The binder covers a mixed surface on this target: a nonpolar loop rich in proline and alanine, a few acidic side chains beside it, and several exposed arginines. The target is a bacterial HIT domain-containing protein, from a family named for its histidine triad motif, and the sequence below may be one domain of it. The binder is a 79-residue minibinder.

Target sequence: MKEDSLAAASPFESIPPARWLAQSEHAFVIDAADPQAPVHMLVIPKQRVTSLLEAPPEVLSEMLVLARDAARTRRIAEDGFRVVINTNPRGAQSVYHLHMHVLGGRQMRWPPG

Starting design: SNYRYENLSQEEIQAVVQEMIDIFEELVKKGKLYPYEMQASKRKLELFSRIAFEGEPPSEDDIERLFYPLDFLKRIRAQ

Co-folded model of the target and the binder:
Amino acid sequence: MKEDSLAAASPFESIPPARWLAQSEHAFVIDAADPQAPVHMLVIPKQRVTSLLEAPPEVLSEMLVLARDAARTRRIAEDGFRVVINTNPRGAQSVYHLHMHVLGGRQMRWPPG
Amino acid sequence: SNYRYENLSQEEIQAVVQEMIDIFEELVKKGKLYPYEMQASKRKLELFSRIAFEGEPPSEDDIERLFYPLDFLKRIRAQ
């Protein structure tokens, strides 16, 4: 499954800039097509990185700044939101192109999973 | 709170799912969905259509999440 995903083209590489809600030098933001919250965005590096484990620090920093700024734009920053990076099978990663979930607009639950 | 979703009648669920289908078909006809979006929307439409029209019982999580794919499609249409 992971090996098959790594061999396949990333679904995020075909997303045109017209869909990008925001961007930085190395990353962009889209609405999730399968939303799990009233606000569900994905922050995605422009150049494919497999997972959190392979990500350069500067890319991770940009992604977090974009997530924070997108949460402000979508008006979930003050009420509260959650950022999630799924890593490998037990972390529920199913697409092996690094992406960060930004979730809000509802009460997030504890424990996280 | 989740009061809106907790008290939906079957007729209300059917109406939400029918609106979702109508917008999805409109966007497909206009070429406004990319393959990843179409695949994700089809999975949700199949699940919610079974709940709305084919007697599949919803979980509590399904009802809570009923409006999310509709809202996504509306945002795409507005772009």

Everything here, structures and binding effects alike, is computed from models and not measured, so read each outcome as a prediction.

The target's loop from Ala32 to Pro38 is the nonpolar centre, with Asp31 and Asp34 supplying negative charge. Arg19 sits at one side, Arg106 and Arg109 at another. In the starting design, helix 3 of the binder lays Tyr68 and Phe72 along that loop, while its Arg75 pairs with target Asp31. Binder Tyr34, Glu37, Ile76 and Gln79 gather around target Arg19. Each trial starts from the current lead, and substitutions carry forward only when predicted binding improves.

Trial 1 is Tyr68Lys. Introduce it and what you get is a large predicted decline in binding. Tyr68, on helix 3, packs against target Pro35, Gln36, Ala37 and Pro38. With Lys68 the model no longer places the binder reliably, so no new contacts can be read. A likely reason is that a charged, flexible chain is a poor replacement for an aromatic ring on a mostly nonpolar loop.

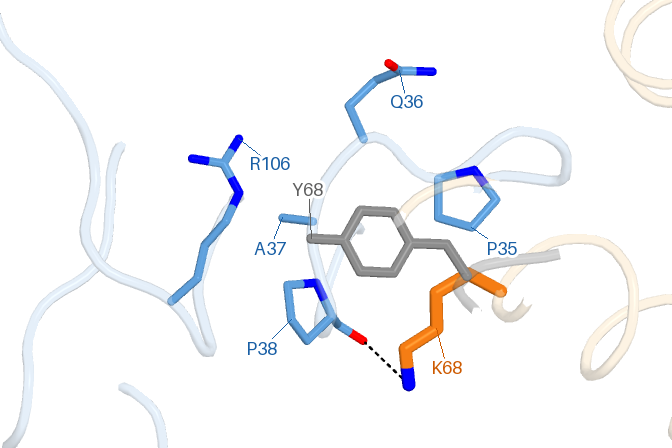
Tyr68Lys in close-up, with the old side chain gray, the new one orange, and target Pro35, Gln36, Ala37, Pro38 and Arg106 blue. These views use one predicted model apiece and draw its polar contacts as dashes; the description keeps to bonds found in a majority of the models.

Trial 2 pairs Tyr68Met/Phe72Tyr, both on helix 3. The predicted effect on binding, judged against the current lead, is neutral. Met68 covers the same four loop residues, and Tyr72 still packs on target Asp31, Ala32 and Ala33. Binder Arg65 gains a hydrogen bond to target Gln36, while Arg75 loses its packing on Asp31. Both new side chains are large enough to keep the surface covered, which probably explains the tie, though the pair can't be separated.

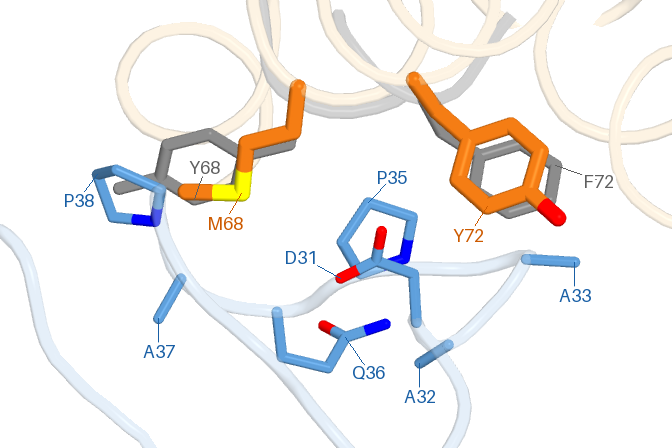
Tyr68Met/Phe72Tyr in close-up, with target Asp31, Ala32, Ala33, Pro35, Gln36, Ala37 and Pro38.

Trial 3 is Ile76Leu, near the end of helix 3. As a result, predicted affinity toward the target is neither gained nor lost. Leu76 packs on target Arg19 just as Ile76 does. Elsewhere, binder Tyr68 picks up a hydrogen bond to target Arg106 and Arg75 loses its packing on Asp31. Leucine and isoleucine are close in size and equally nonpolar, so a tie is unsurprising.

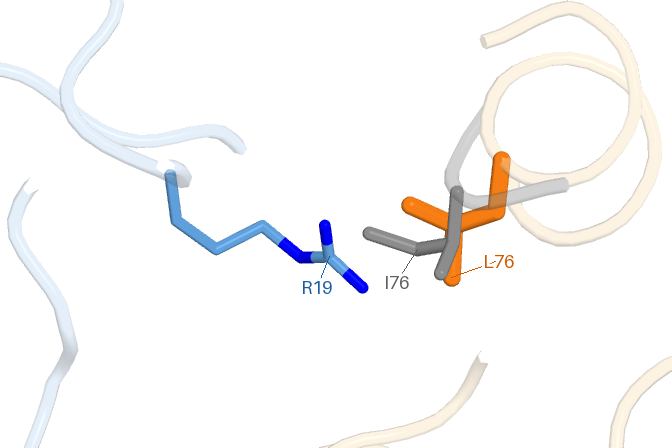
Ile76Leu in close-up, with target Arg19.

Trial 4 returns to the loop-facing position with Tyr68Pro. Introduce it and what you get is a predicted decline in binding. Pro68 still touches target Pro35, Ala37 and Pro38 but loses Gln36, and Arg75 again loses its packing on Asp31. Proline is much smaller than tyrosine and has no aromatic ring, so it presumably covers less of the loop.

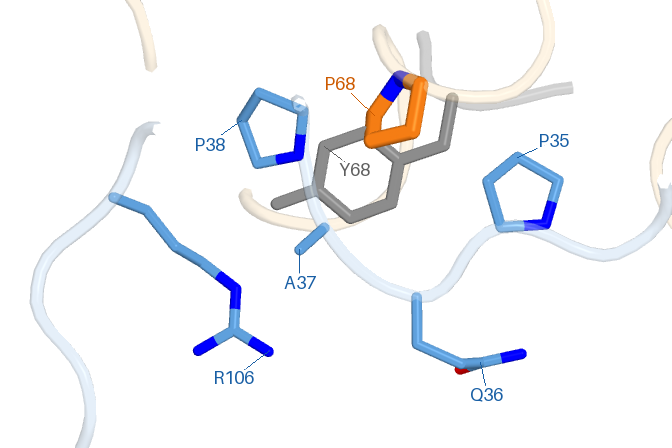
Tyr68Pro in close-up, with target Pro35, Gln36, Ala37, Pro38 and Arg106.

Trial 5 is Ile76Arg, and its predicted effect on binding against the current lead is neutral. Arg76 packs on target Arg19 but also puts like charge beside it. Binder Phe72 loses its packing on Asp31 and Ala32, and Arg75 loses its packing on Asp31. On the other side, Lys44 now packs on target Asp34 and Tyr68 hydrogen-bonds to Arg106. The gains may offset the losses, but the contacts don't prove it.

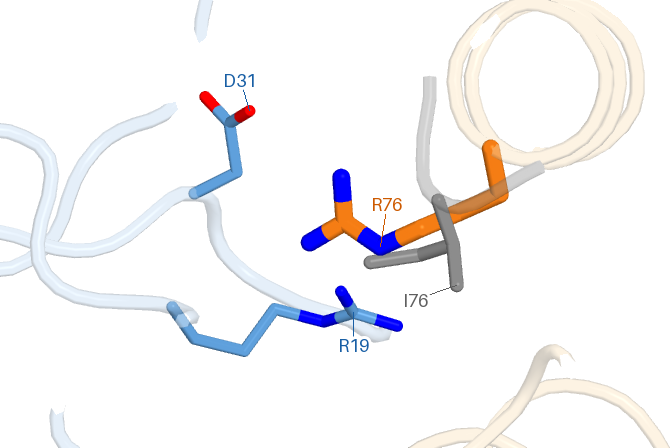
Ile76Arg in close-up, with target Arg19 and Asp31.

Trial 6 is Arg65Trp, on helix 3 at the edge of the interface. As a result, some predicted affinity toward the target is lost. Arg65 makes only slight contact with target Gln36, and Trp65 does much the same. The contacts don't explain the drop.

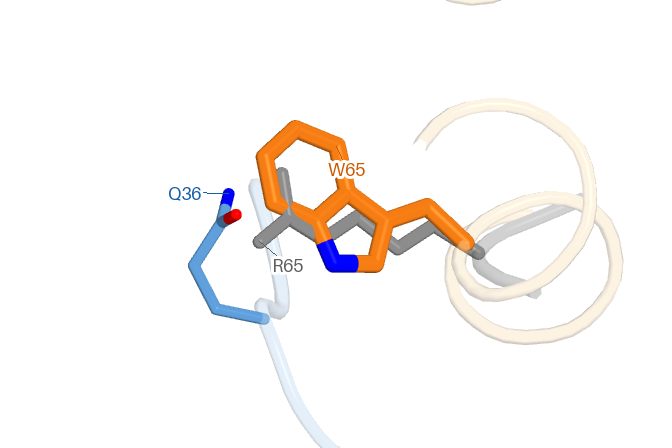
Arg65Trp in close-up, with target Gln36.

Trial 7 is Leu33Ala, in the loop before helix 2. Introduce it and what you get is a predicted decline in binding. Leu33 grazes target Arg19, and Ala33 on the binder has no lasting contact with the target at all. Losing nonpolar bulk may contribute, but the original contact is so small that this is only a partial explanation.

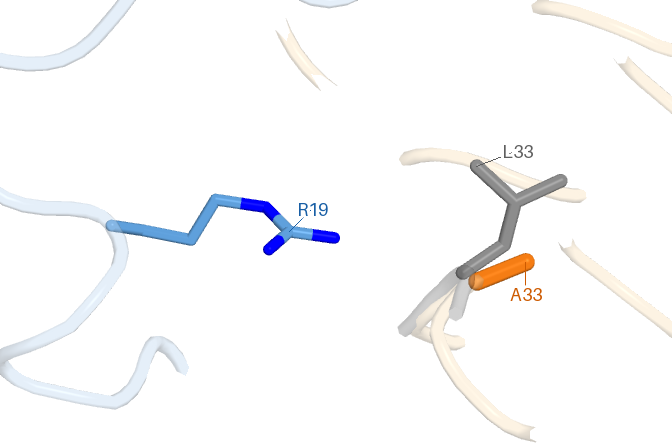
Leu33Ala in close-up, with target Arg19.

Trial 8 combines Lys32Phe/Tyr36Phe. The effect on binding, judged against the current lead, is predicted to be neutral. At position 32 the hydrogen bond to target Arg19 comes from the binder's backbone, and it survives the new side chain. On helix 2, Tyr36 packs on target Ala33, whereas Phe36 reaches Pro11 and Ile15 as well. Ile76 loses its packing on Arg19. Phe36 keeps the aromatic ring, which probably helps hold this patch, but the two substitutions were only tried together.

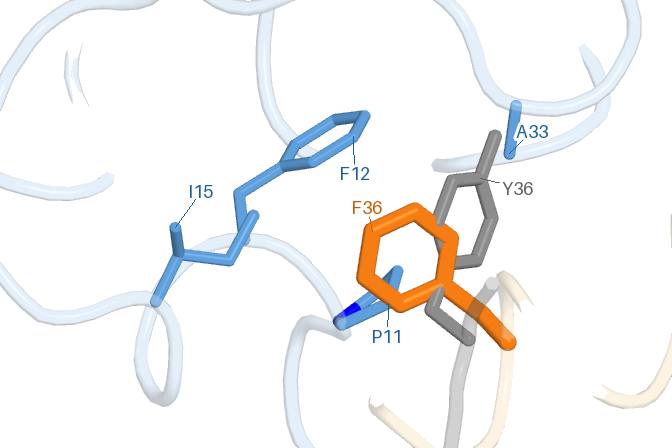
Tyr36Phe in close-up, with target Pro11, Phe12, Ile15 and Ala33.

Trial 9 is Ile76Tyr, and as a result predicted affinity toward the target is lost. Tyr76 still packs on target Arg19, and binder Tyr68 gains a hydrogen bond to Arg106. Phe72 and Arg75 both lose packing on Asp31. Those losses can't be the whole story, because Ile76Arg shows them too and comes out level. The cause stays open.

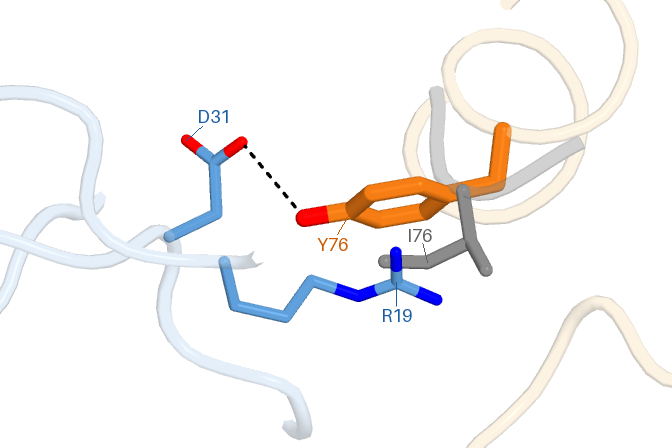
Ile76Tyr in close-up, with target Arg19 and Asp31.

Trial 10 is Arg75Trp, on helix 3. Introduce it and what you get is a large predicted decline in binding. Arg75 packs on target Asp31 and forms a salt bridge with it, despite having the like charge of target Arg74 nearby. With Trp75 the model can't settle on a dependable placement. Tryptophan has no positive charge to offer Asp31, and that is the likeliest reason.

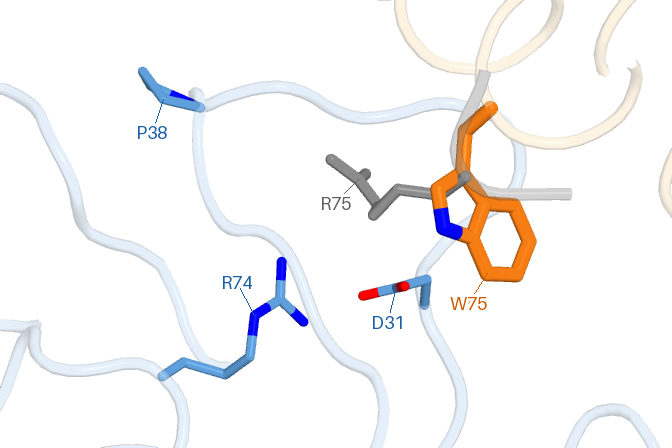
Arg75Trp in close-up, with target Asp31, Pro38 and Arg74.

Trial 11 is Lys44His, on helix 2. Its predicted effect on binding, set against the current lead, is neutral. Lys44 forms a salt bridge with target Asp34; His44 packs on that same residue instead. Histidine is usually less charged than lysine, so the tie suggests this salt bridge carries little of the predicted binding.

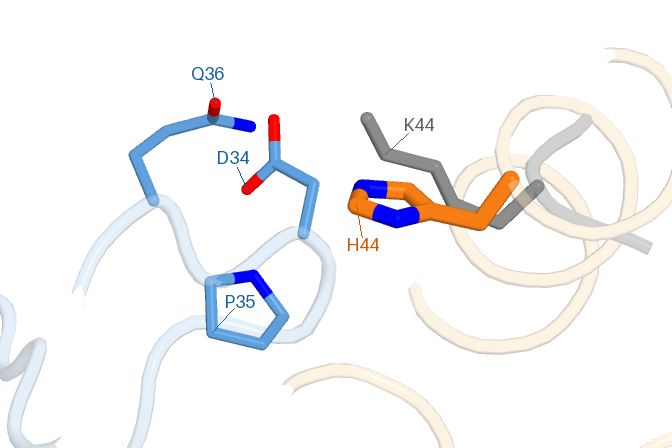
Lys44His in close-up, with target Asp34, Pro35 and Gln36.

Trial 12 is Arg65Lys. As a result, predicted affinity toward the target is neither gained nor lost. Where Arg65 only grazes target Gln36, Lys65 forms a hydrogen bond to it. Both side chains are long and positively charged, which fits the lack of change.

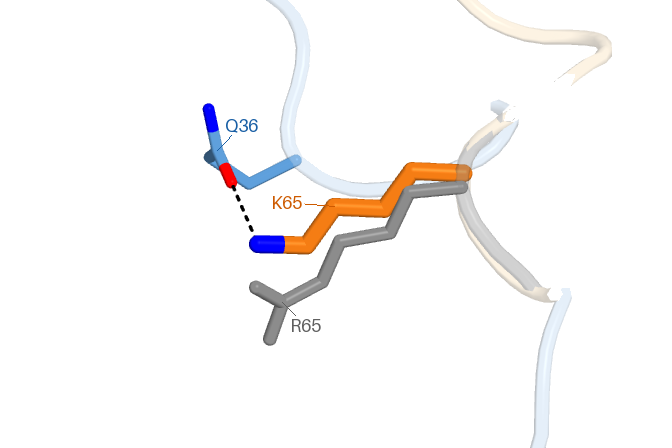
Arg65Lys in close-up, with target Gln36.

Trial 13 joins Tyr36Leu/Arg75Phe. Introduce the pair and what you get is a large predicted decline in binding. Tyr36 packs on target Ala33 and Arg75 pairs with Asp31, but the modelled complex is now too uncertain to show what replaces either contact. Losing the charge at 75 is a plausible cause, given the similar fall with Arg75Trp. The share due to Leu36 can't be isolated.

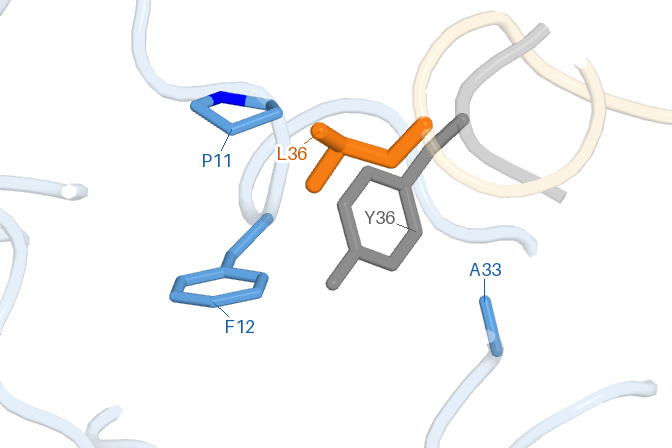
Tyr36Leu in close-up, with target Pro11, Phe12 and Ala33.

Trial 14 is Pro69Phe, on helix 3 beside Tyr68. Its effect on binding against the current lead is a predicted improvement, so Phe69 is carried forward. Pro69 grazes target Pro35, and Phe69 touches Ala33 and Pro35 just as lightly. The clearer changes are elsewhere: binder Tyr36 now packs on target Ile30 and hydrogen-bonds to the backbone of Ala33, and Lys44 packs on Asp34. Glu64 loses its salt bridge with Arg109. The gain may therefore come mostly from better contacts around Tyr36.

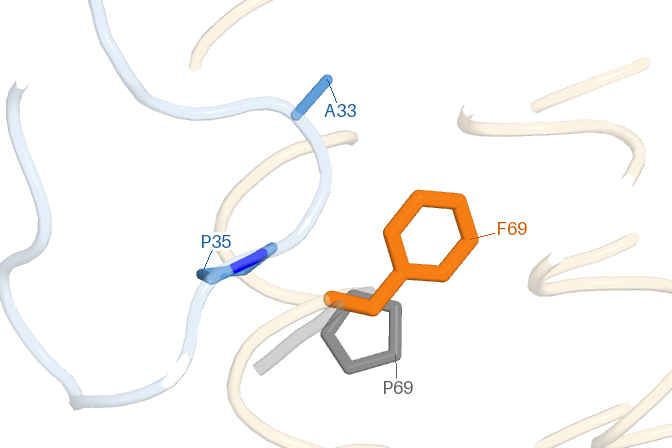
Pro69Phe in close-up, with target Ala33 and Pro35.

Trial 15 combines Arg4Met/Glu64Asp on top of Phe69. As a result, predicted affinity toward the target is gained, and both substitutions join the current lead. Position 4 lies in a loop and 64 on helix 3, and neither has a lasting contact with the target before or after. The contacts give no explanation, and nothing shows which of the two matters.

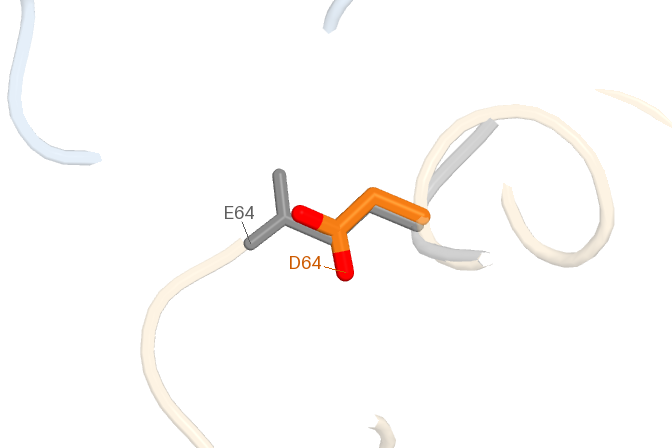
Glu64Asp in close-up, with no target residue close enough to be drawn.

Trial 16 pairs Tyr34Glu/Arg75Tyr. Introduce both and what you get is a large predicted decline in binding. Tyr34, in the loop before helix 2, packs on target Pro16 and Arg19, while Arg75 holds its salt bridge with Asp31. Neither replacement can be placed with confidence. Tyr75 lacks the positive charge, as Trp75 and Phe75 do, so that loss probably contributes; Glu34's part is unknown.

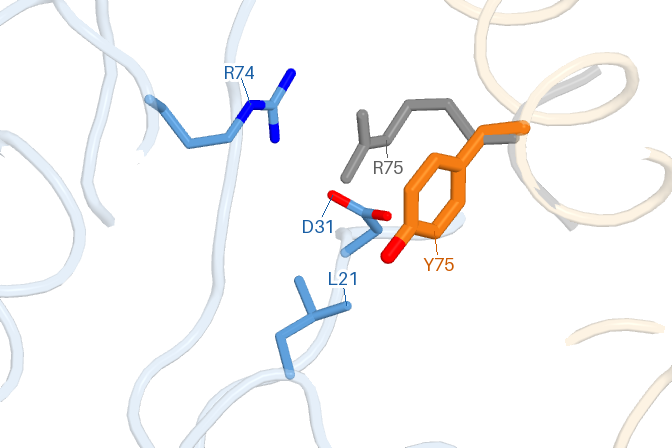
Arg75Tyr in close-up, laid onto the earlier design's pose, with target Leu21, Asp31 and Arg74.

Trial 17 tests position 34 alone, with Tyr34Arg. The effect on binding, judged against the current lead, is a large predicted reduction. Arg34 keeps its packing on target Pro16 but loses Arg19. Binder Tyr36 also loses its packing on Phe12 and Ile30 and its hydrogen bond to the backbone of Ala33. Placing a positive side chain near target Arg19 is a likely problem, since like charges repel.

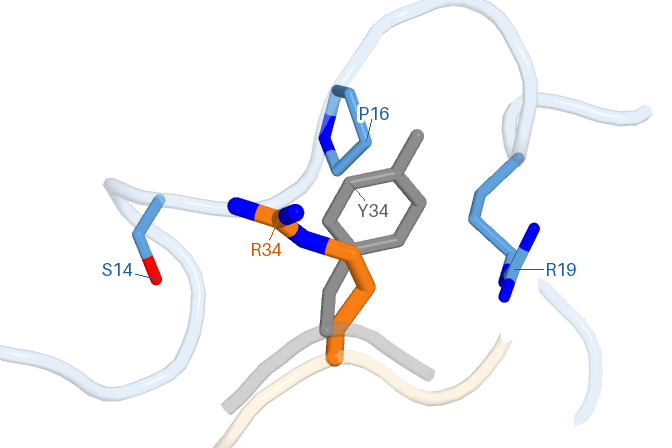
Tyr34Arg in close-up, with target Ser14, Pro16 and Arg19.

The best design overall is the one from trial 15, carrying Arg4Met, Glu64Asp and Pro69Phe. Its predicted binding is far better than the starting design's, and its modelled interface is confident.

Final design: SNYMYENLSQEEIQAVVQEMIDIFEELVKKGKLYPYEMQASKRKLELFSRIAFEGEPPSEDDIDRLFYFLDFLKRIRAQ

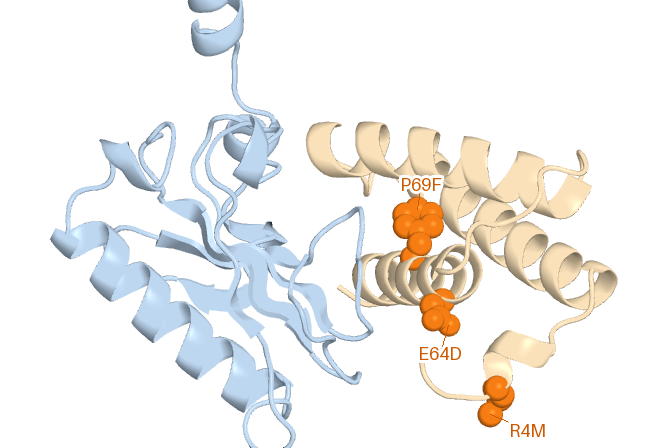
The whole final complex, with the target pale blue, the binder pale orange, and the side chains that differ from the start shown as orange spheres.

So what does this target want from a binder? The predictions favor a positive charge at binder position 75, facing target Asp31: all three aromatic replacements there fall far, although two came with a partner. They favor tyrosine at 34, against target Pro16 and Arg19, and advise against arginine there. At 68, keep a large side chain over the Pro35 to Pro38 loop. Tyrosine works, methionine holds level alongside Phe72Tyr, and proline and especially lysine do worse.

An aromatic residue at 36 looks sensible over the target's Pro11, Phe12, Ile30 and Ala33, though both replacements there were tested in pairs. Phenylalanine at 69 is favored, even with little direct contact. Position 72 seems to accept phenylalanine or tyrosine, again judged from a pair.

Other sites are more forgiving. Position 76 tolerates isoleucine, leucine or arginine, but not tyrosine; 44 takes lysine or histidine; 65 takes arginine or lysine, but not tryptophan. Leucine at 33 is better kept than cut to alanine. Binder Glu37 and Asp61 form salt bridges with target Arg19 and Arg109, which makes chemical sense, but neither was varied, so their importance remains untested.